The target is a MoaD/ThiS family protein from Gammaproteobacteria.

Target sequence: MIPRPVEITVKLFATLRDFLPEDAKFHAFKVEVSADDSPQEVLDRFNVPRAMSHLVLLNGVYLSLTEREKALFRDGDTLSVWPPVAGG

Starting nanobody, numbered sequentially along the chain: QVQLVESGGSLVQPGGSLRLSCAASGRTSDISIMGWFRQAPGKEREFVAAIRRKSGSTNYADSAKGRFTLSRDNTKNTVYLQMNSLKPDDTAVYYCAALSYTKRGGTYTVSRYWGQGTQVTVSS

Co-folded model of the target and the binder:
């Protein structure tokens, strides 16, 4: 049982699509997490390598490395992640 | 619900090869991704490689590219890490990891499982 559950949408772009569930559409899936989880804990749970978590947005707002360690989730939030890109 | 058992860790000389195995048991049908992390003394655990169960698509850390190959046998729920051209810097405990997605009512629950680890030592 997940304490204080919330539902968020997670989007994993570019090469991170390899960490999505098989039936995910448009780089996105809904997942139940705890409101006490940090964004970093959730990304670790997906086995997204930290080196590939270059740009992390919560509801379109960039999260610094420090902010990624805080319990920030609310029901209906969207967490979006892009990997590093070598050149455009 | 899922148990992971690693094997194959050993002492090898620089330039040598090892093959690690990780067998999953229990509720393996929801496993989507399996892979390997490692932790050297005094360092944080770091990603090595991961493979998607259905597609076979792989991702490697930069330190592993060109030297390590991850493969799977879905009939045995097992992944293999072939490690070639081993260097002293590869010395670490290697942990198998599995990621399971369970979907209910359009929403996933995600679980991550770890093995106990297998020691790889690269030394002359």
């Amino acid at each position: 049982m997940i304490p204080r559950p919330v539902e968020i949408t997670v989007k994993l772009f570019a090469t991170l699509r390899d960490f999505l569930p098989e039936d995910a559409k448009f780089h996105a899936f809904k997942v139940e997490v705890s409101a006490d989880d940090s964004p970093q804990e959730v990304l670790d749970r997906f086995n997204v390598p930290r080196a590939m978590s270059h740009l992390v947005l919560l509801n379109g707002v960039y999260l610094s490395l420090t902010e990624r360690e805080k319990a920030l989730f609310r029901d209906g939030d969207t967490l979006s992640v892009w990997p590093p890109v070598a050149g455009g | 619900q899922v148990q992971l058992v690693e094997s194959g860790g050993s002492l090898v000389q620089p330039g040598g090869s090892l093959r690690l195995s990780c067998a999953a048991s229990g509720r393996t049908s929801d496993i989507s991704i399996m892979g390997w992390f490692r932790q050297a003394p005094g360092k944080e655990r770091e990603f090595v490689a991961a493979i998607r169960r259905k597609s076979g698509s792989t991702n490697y850390a930069d330190s592993a590219k060109g030297r390590f190959t991850l493969s799977r046998d879905n009939t045995k729920n097992t992944v293999y890490l072939q490690m070639n051209s081993l260097k002293p810097d590869d010395t670490a405990v290697y942990y198998c990891a599995a990621l399971s997605y369970t979907k209910r009512g359009g929403t996933y629950t995600v679980s991550r499982y770890w093995g106990q680890g297998t020691q790889v030592t690269v030394s002359s």

All structures and outcomes here are computed predictions, plausible but untested by experiment.

## Design 1: S32G

The binder's S32, in CDR1, has no steady contact with the target. On this prediction, S32G would make binding stronger, and the design becomes the current lead.

G32 only grazes target E22, but other contacts shift. Binder R52 gains hydrogen bonds to the target backbone at R17 and P21, and binder F47 meets target F19. Binder Y101 loses target F29 and F46, and binder T107 loses target K30. Glycine's flexibility may let the neighbouring loops settle differently.

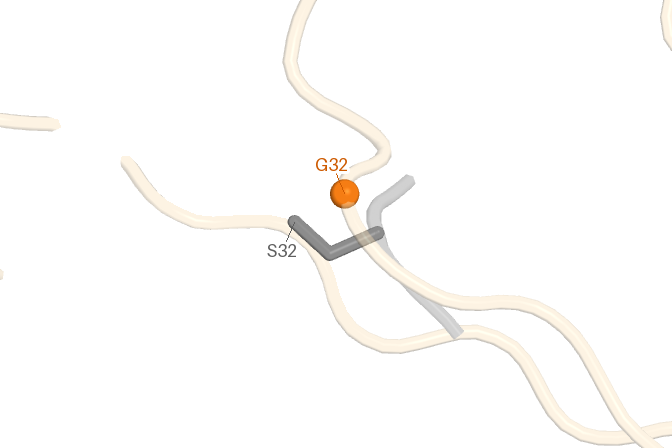
S32G, with no target residue near enough to draw; close-ups show old side chains in gray, new ones in orange and target residues in blue. Each close-up shows one of several predicted models, with close polar atoms joined by dashes; the text goes by what most predictions agree on, which may be fewer bonds.

## Design 2: I31V, Y101F, S111D

In CDR3, Y101 hydrogen-bonds to the backbone of target F19 and rests against L20 and P21. Binder I31 and S111 make no steady contact. In simulations of the complex, this design binds far more favorably than the current lead and replaces it, carrying all three swaps forward along with G32.

F101 gives up the hydrogen bond and lies against target P21 and F29, while V31 and D111 still lack steady contacts. A plain aromatic ring may suit this nonpolar patch, though this comparison cannot apportion credit.

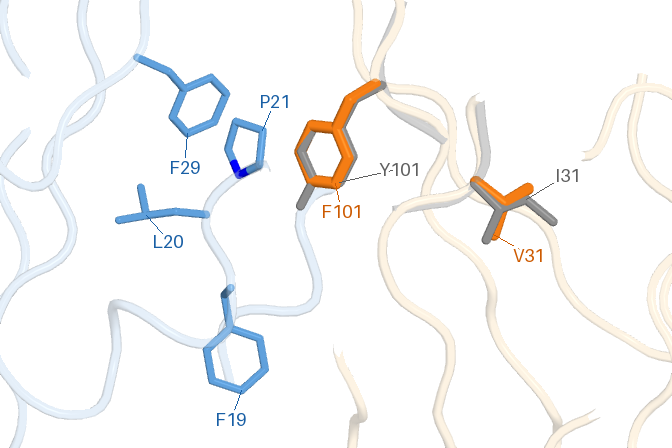
Y101F and I31V, with target F19, L20, P21 and F29.

## Design 3: K54R, N59H, V110L

In CDR2, K54 contacts target E22, and N59 hydrogen-bonds to target D18 and the T15 backbone. In CDR3, V110 sits against target F29 and F46. Predicted binding after these swaps is far worse than that of the current lead, which stays. The binder cannot be placed reliably, so its new contacts are unknown. All three replacements are larger, making crowding a possibility.

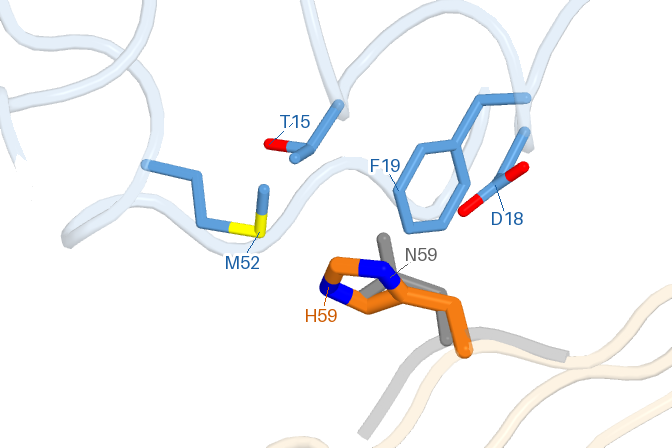
N59H, with target T15, D18, F19 and M52.

## Design 4: F101Q, G106W, V110I

Binder F101 and V110 together cover target P21, F29 and F46, while binder G106 brushes target K30. The computed result for binding is a large loss relative to the current lead, and the swaps are dropped. No dependable complex emerges. Polar glutamine may be a poor substitute for a ring on this patch, but either other swap could be responsible.

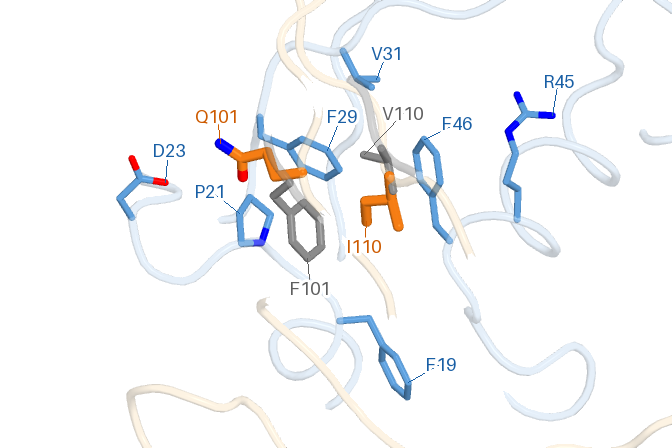
V110I and F101Q on the earlier pose, with target P21, F29 and F46.

## Design 5: I33R, R52G, T58S

Binder R52 forms a salt bridge with target E22 and hydrogen-bonds to the target backbone at R17, D18, L20 and P21. Binder I33 leans on target F19, and binder T58 skims target D18. The modelled outcome for target engagement is a large loss, so the current lead stands.

G52 makes no steady contact. R33 touches target D18 and F19 and bonds to the D18 backbone, and binder S57 also bonds to D18. However, binder F47, S55 and N59 lose their links to target F19, E22 and T15, respectively. The new contacts probably cannot replace the network around R52.

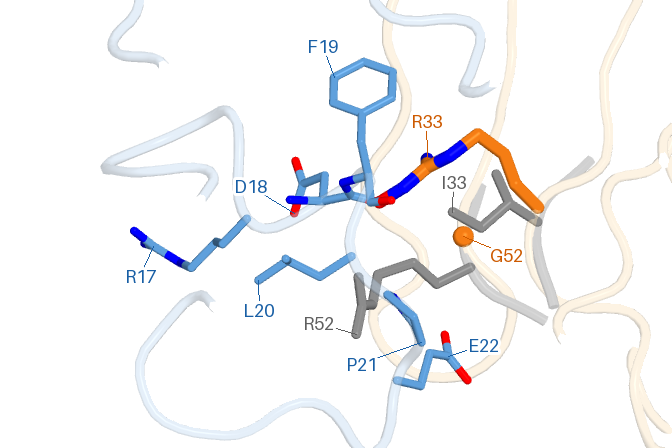
R52G and I33R, with target R17 through E22.

## Design 6: G32S, N59Q, R112N

In CDR3, R112 hydrogen-bonds to target N47 and the D44 backbone and lies along R45. Binder N59 bonds to target T15 and D18, and binder G32 grazes target E22. On this prediction, the swaps would make binding much weaker than the current lead's, and none is kept. The binding geometry is unresolved. Lengthening one polar side chain and shortening another may misalign their hydrogen bonds.

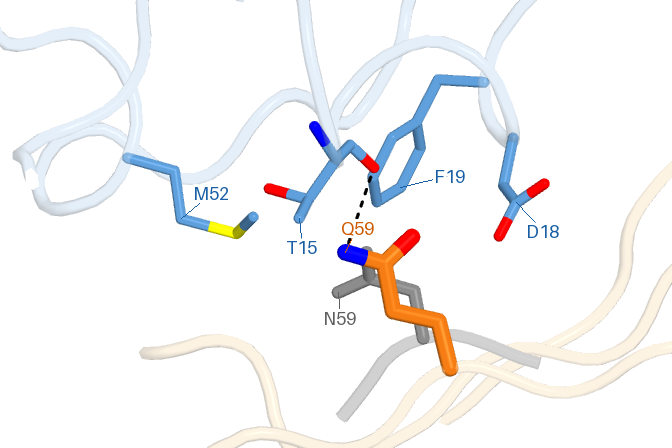
N59Q, with target T15, D18, F19 and M52.

## Design 7: N59L, G106D, R112L

Binder N59 and R112 supply hydrogen bonds around target D18 and N47, respectively, and binder G106 lies by target K30. In simulations, this design binds far less favorably than the current lead and is set aside. It finds no convincing position, plausibly because leucine side chains cannot form hydrogen bonds.

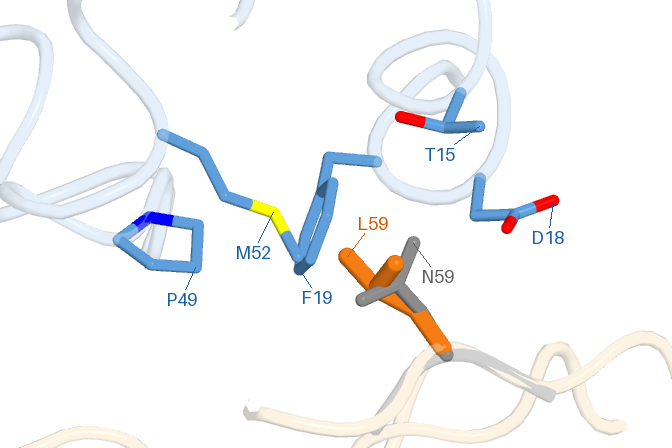
N59L on the earlier pose, with target T15, D18 and F19.

## Design 8: V110I

Binder V110 nestles against the rings of target F29 and F46. Predicted binding after V110I is far worse than that of the current lead, so valine stays. No trustworthy arrangement is found. Isoleucine is also hydrophobic and branched, and just one carbon larger, which suggests very little spare room. This swap alone could account for design 4.

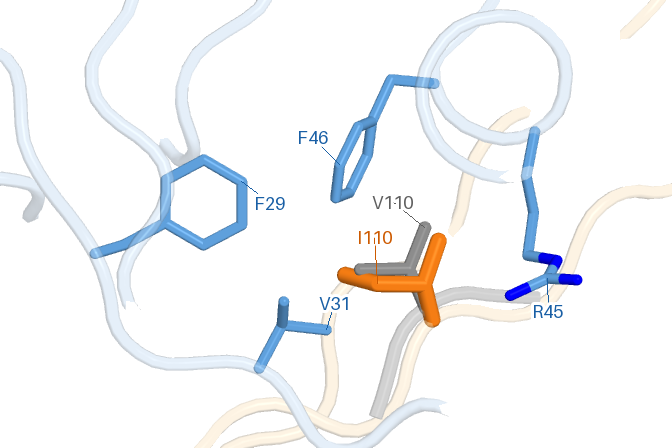
V110I, with target F29, V31, R45 and F46.

## Design 9: S55R, S57Y, Y108P

In CDR3, Y108 pairs its backbone with a target strand at K30 and E32, hydrogen-bonds to target D23, and covers P21, F29 and V31. In CDR2, S55 bonds to target E22 and S57 brushes target D18. The computed result for binding is a large loss, leaving the current lead in place. The complex is uncertain, but proline lacks both the aromatic ring and the backbone NH used in strand pairing, which may contribute.

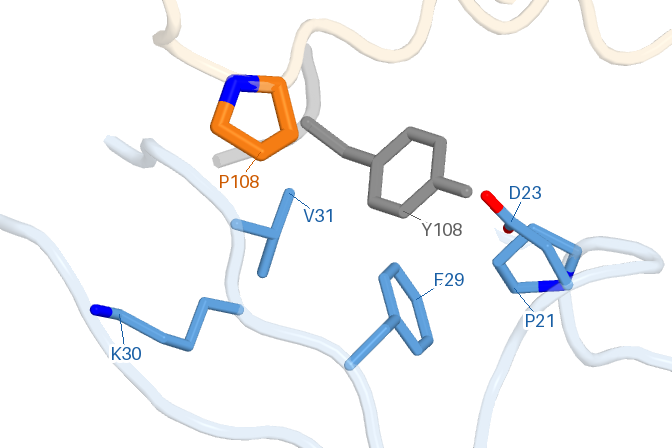
Y108P on the earlier pose, with target P21, D23, F29, K30 and V31.

## Design 10: R52H, Y108F, T109H

Binder R52 grips the target between R17 and E22, binder Y108 bonds to target D23, and binder T109 lightly meets target I2 and E32. The predicted outcome for engagement is a steep loss against the current lead, and the swaps are discarded. The model offers no reliable contacts. Histidine's shorter reach and phenylalanine's missing hydroxyl could each cost hydrogen bonds.

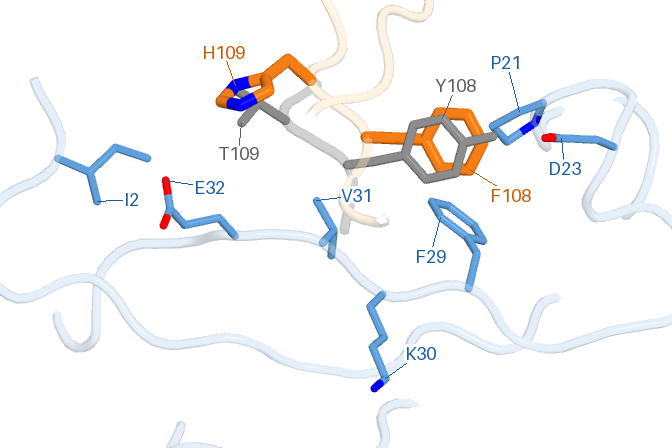
Y108F and T109H, with target I2, D23, F29 and E32.

## Design 11: K54H, F101R, V110W

Binder K54 touches target E22, while binder F101 and V110 share target F29. On this prediction, the swaps would make binding far weaker, so the current lead remains. The binder's placement is unclear. Charge at 101 and bulk at 110 both seem ill suited to a snug hydrophobic patch.

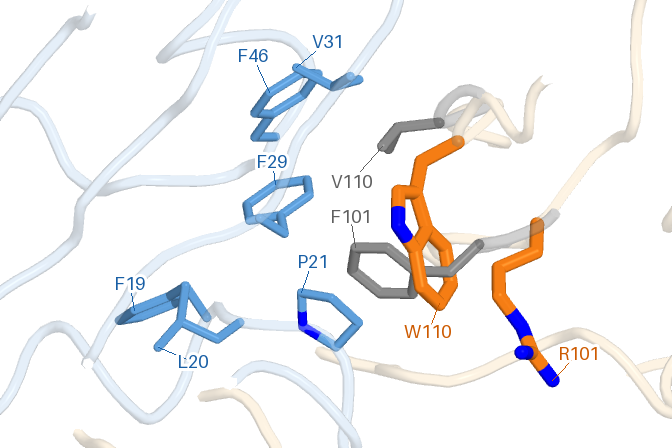
V110W and F101R on the earlier pose, with target P21, F29 and F46.

## Design 12: K54A

Binder K54 rests against target E22 and hydrogen-bonds to it through its own backbone. In simulations, the K54A design binds far less favorably than the current lead, and lysine is retained. No well-defined complex results. Since alanine keeps the same backbone groups, the loss probably reflects lysine's long side chain or its positive charge near the glutamate.

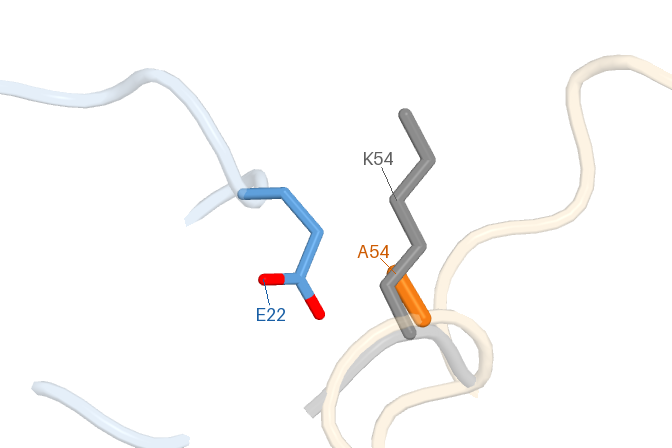
K54A, with target E22.

## Design 13: F101Y

Binder F101 lies against target P21 and F29, and this swap restores the starting tyrosine. Predicted binding after F101Y is far worse than that of the current lead, which keeps phenylalanine.

Y101 regains target L20 and the bond to the F19 backbone but leaves F29, and binder N59 loses its bond to target T15. This isolates one swap from design 2: ring contact with F29 appears to be worth more than the hydroxyl's hydrogen bond.

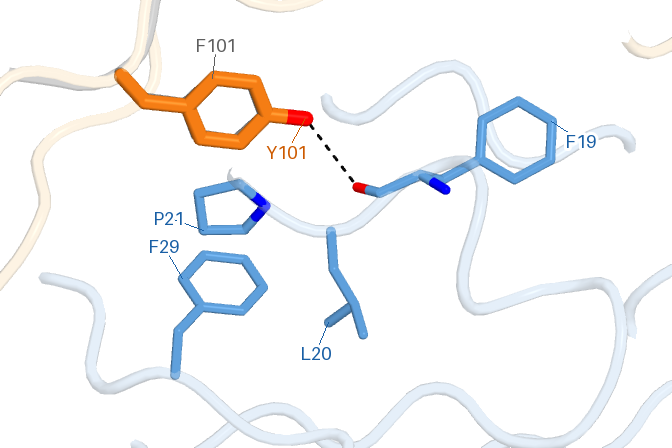
F101Y, with target F19, L20, P21 and F29.

## Design 14: K103R, Y108H, R112E

Target D23 takes a salt bridge from binder K103 and a hydrogen bond from binder Y108. Binder R112 bonds to target D44 and N47. The computed result for binding is a large loss relative to the current lead, and nothing carries forward. The design docks in no dependable way. Charge reversal at 112, near acidic target D44, is one possible cause.

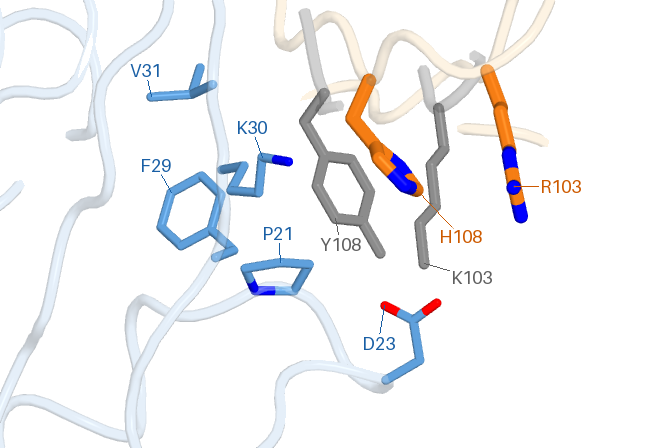
Y108H and K103R on the earlier pose, with target P21, D23 and F29.

## Design 15: R112Y

Binder R112 meets the end of a target helix, contacting D44, R45 and the nearby N47. The modelled outcome of R112Y for engagement is a large loss, so the current lead keeps arginine. Tyrosine's contacts cannot be established. Its rigid, neutral ring probably cannot reproduce the hydrogen bonds of a flexible, positively charged arginine.

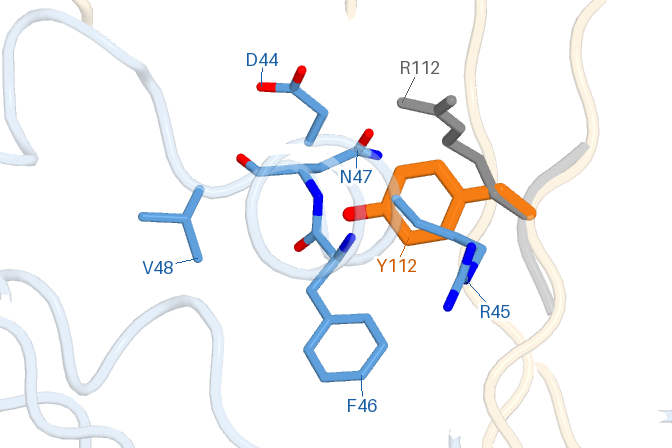
R112Y on the earlier pose, with target D44 through V48.

## Design 16: R53P, S55L, L99D

Binder R53 grazes target E22, and binder S55 hydrogen-bonds to it. In CDR3, L99 presses against target F46 and N47. On this prediction, the swaps would make binding much weaker, and the current lead holds. No credible bound structure appears. A charge beside F46, a lost serine hydroxyl or a proline-constrained CDR2 could each be costly.

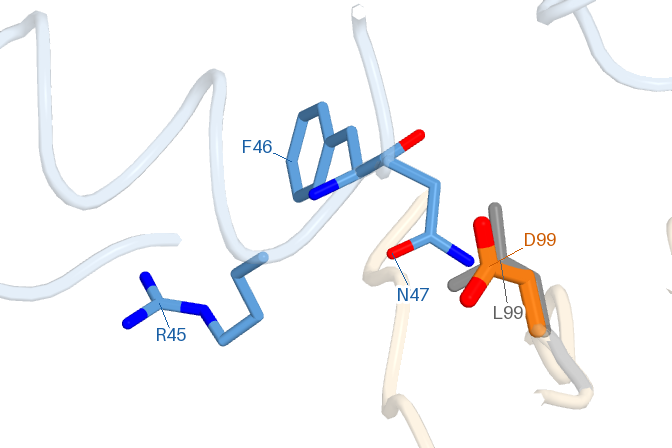
L99D on the earlier pose, with target R45, F46 and N47.

## Design 17: A50L, R52D, T58L

Binder R52 pairs with target E22, while binder A50 and T58 skim target F19 and D18, respectively. In simulations, this design binds far less favorably than the current lead and is dropped. Its orientation is undetermined. Aspartate at 52 may be repelled by target D18 and E22, although the added leucines could also interfere.

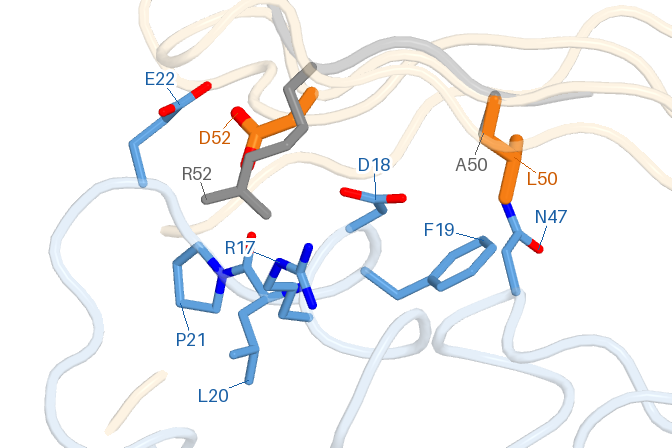
R52D and A50L on the earlier pose, with target D18, F19 and E22.

## Design 18: I33S, S57D, L99R

Binder I33 and L99 make nonpolar contacts with target F19 and F46, respectively, and binder S57 brushes target D18. Predicted binding after these swaps is far worse than that of the current lead, which is retained. The model settles on no clear interface. Lost hydrophobic contact and a new acid beside target D18 are plausible reasons.

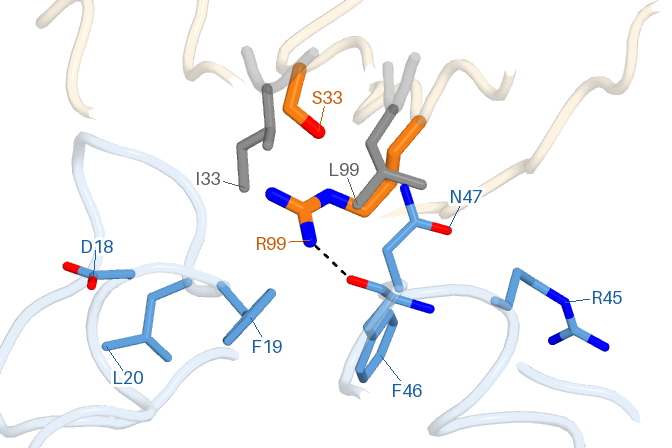
L99R and I33S, with target D18, F19, F46 and N47.

## What the target wants

The best overall is design 2, carrying I31V, S32G, Y101F and S111D. It is predicted to bind far better than the start, with moderate confidence in its interface.

Final sequence: QVQLVESGGSLVQPGGSLRLSCAASGRTSDVGIMGWFRQAPGKEREFVAAIRRKSGSTNYADSAKGRFTLSRDNTKNTVYLQMNSLKPDDTAVYYCAALSFTKRGGTYTVDRYWGQGTQVTVSS

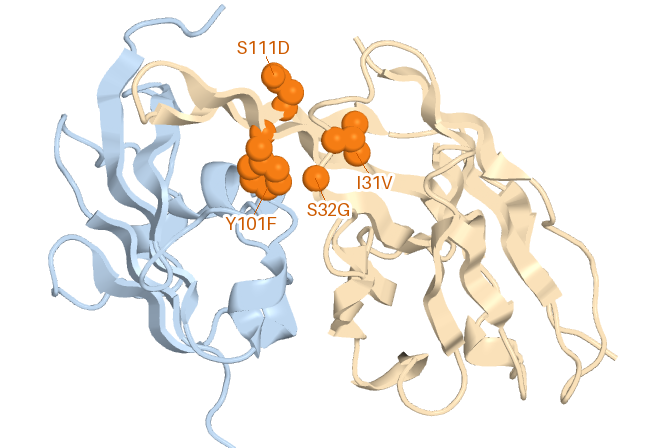
The final complex, with the target pale blue, the binder pale orange and the side chains changed from the start as orange spheres.

The predictions favor a closely fitted hydrophobic CDR3 surface over target P21, F29 and F46. Single swaps support phenylalanine over tyrosine at binder position 101, and valine over isoleucine at 110. They also support glycine at 32, lysine at 54 beside target E22, and arginine at 112 beside target D44 and N47.

Other preferences rest on modelled contacts and combined swaps, so they are less certain. Binder R52, S55, N59 and K103 offer positive charge or hydrogen bonds to the target's acidic D18, E22 and D23. Binder Y108 supplies a ring and strand pairing, while binder I33 and L99 provide nonpolar cover for target F19 and F46. The separate contributions of binder V31 and D111 are unknown.

The predictions argue against extra bulk at 110, polar groups at 101, and removing or reversing the binder's positive charges at the interface. Even one added carbon or hydroxyl can sharply weaken predicted binding to this target.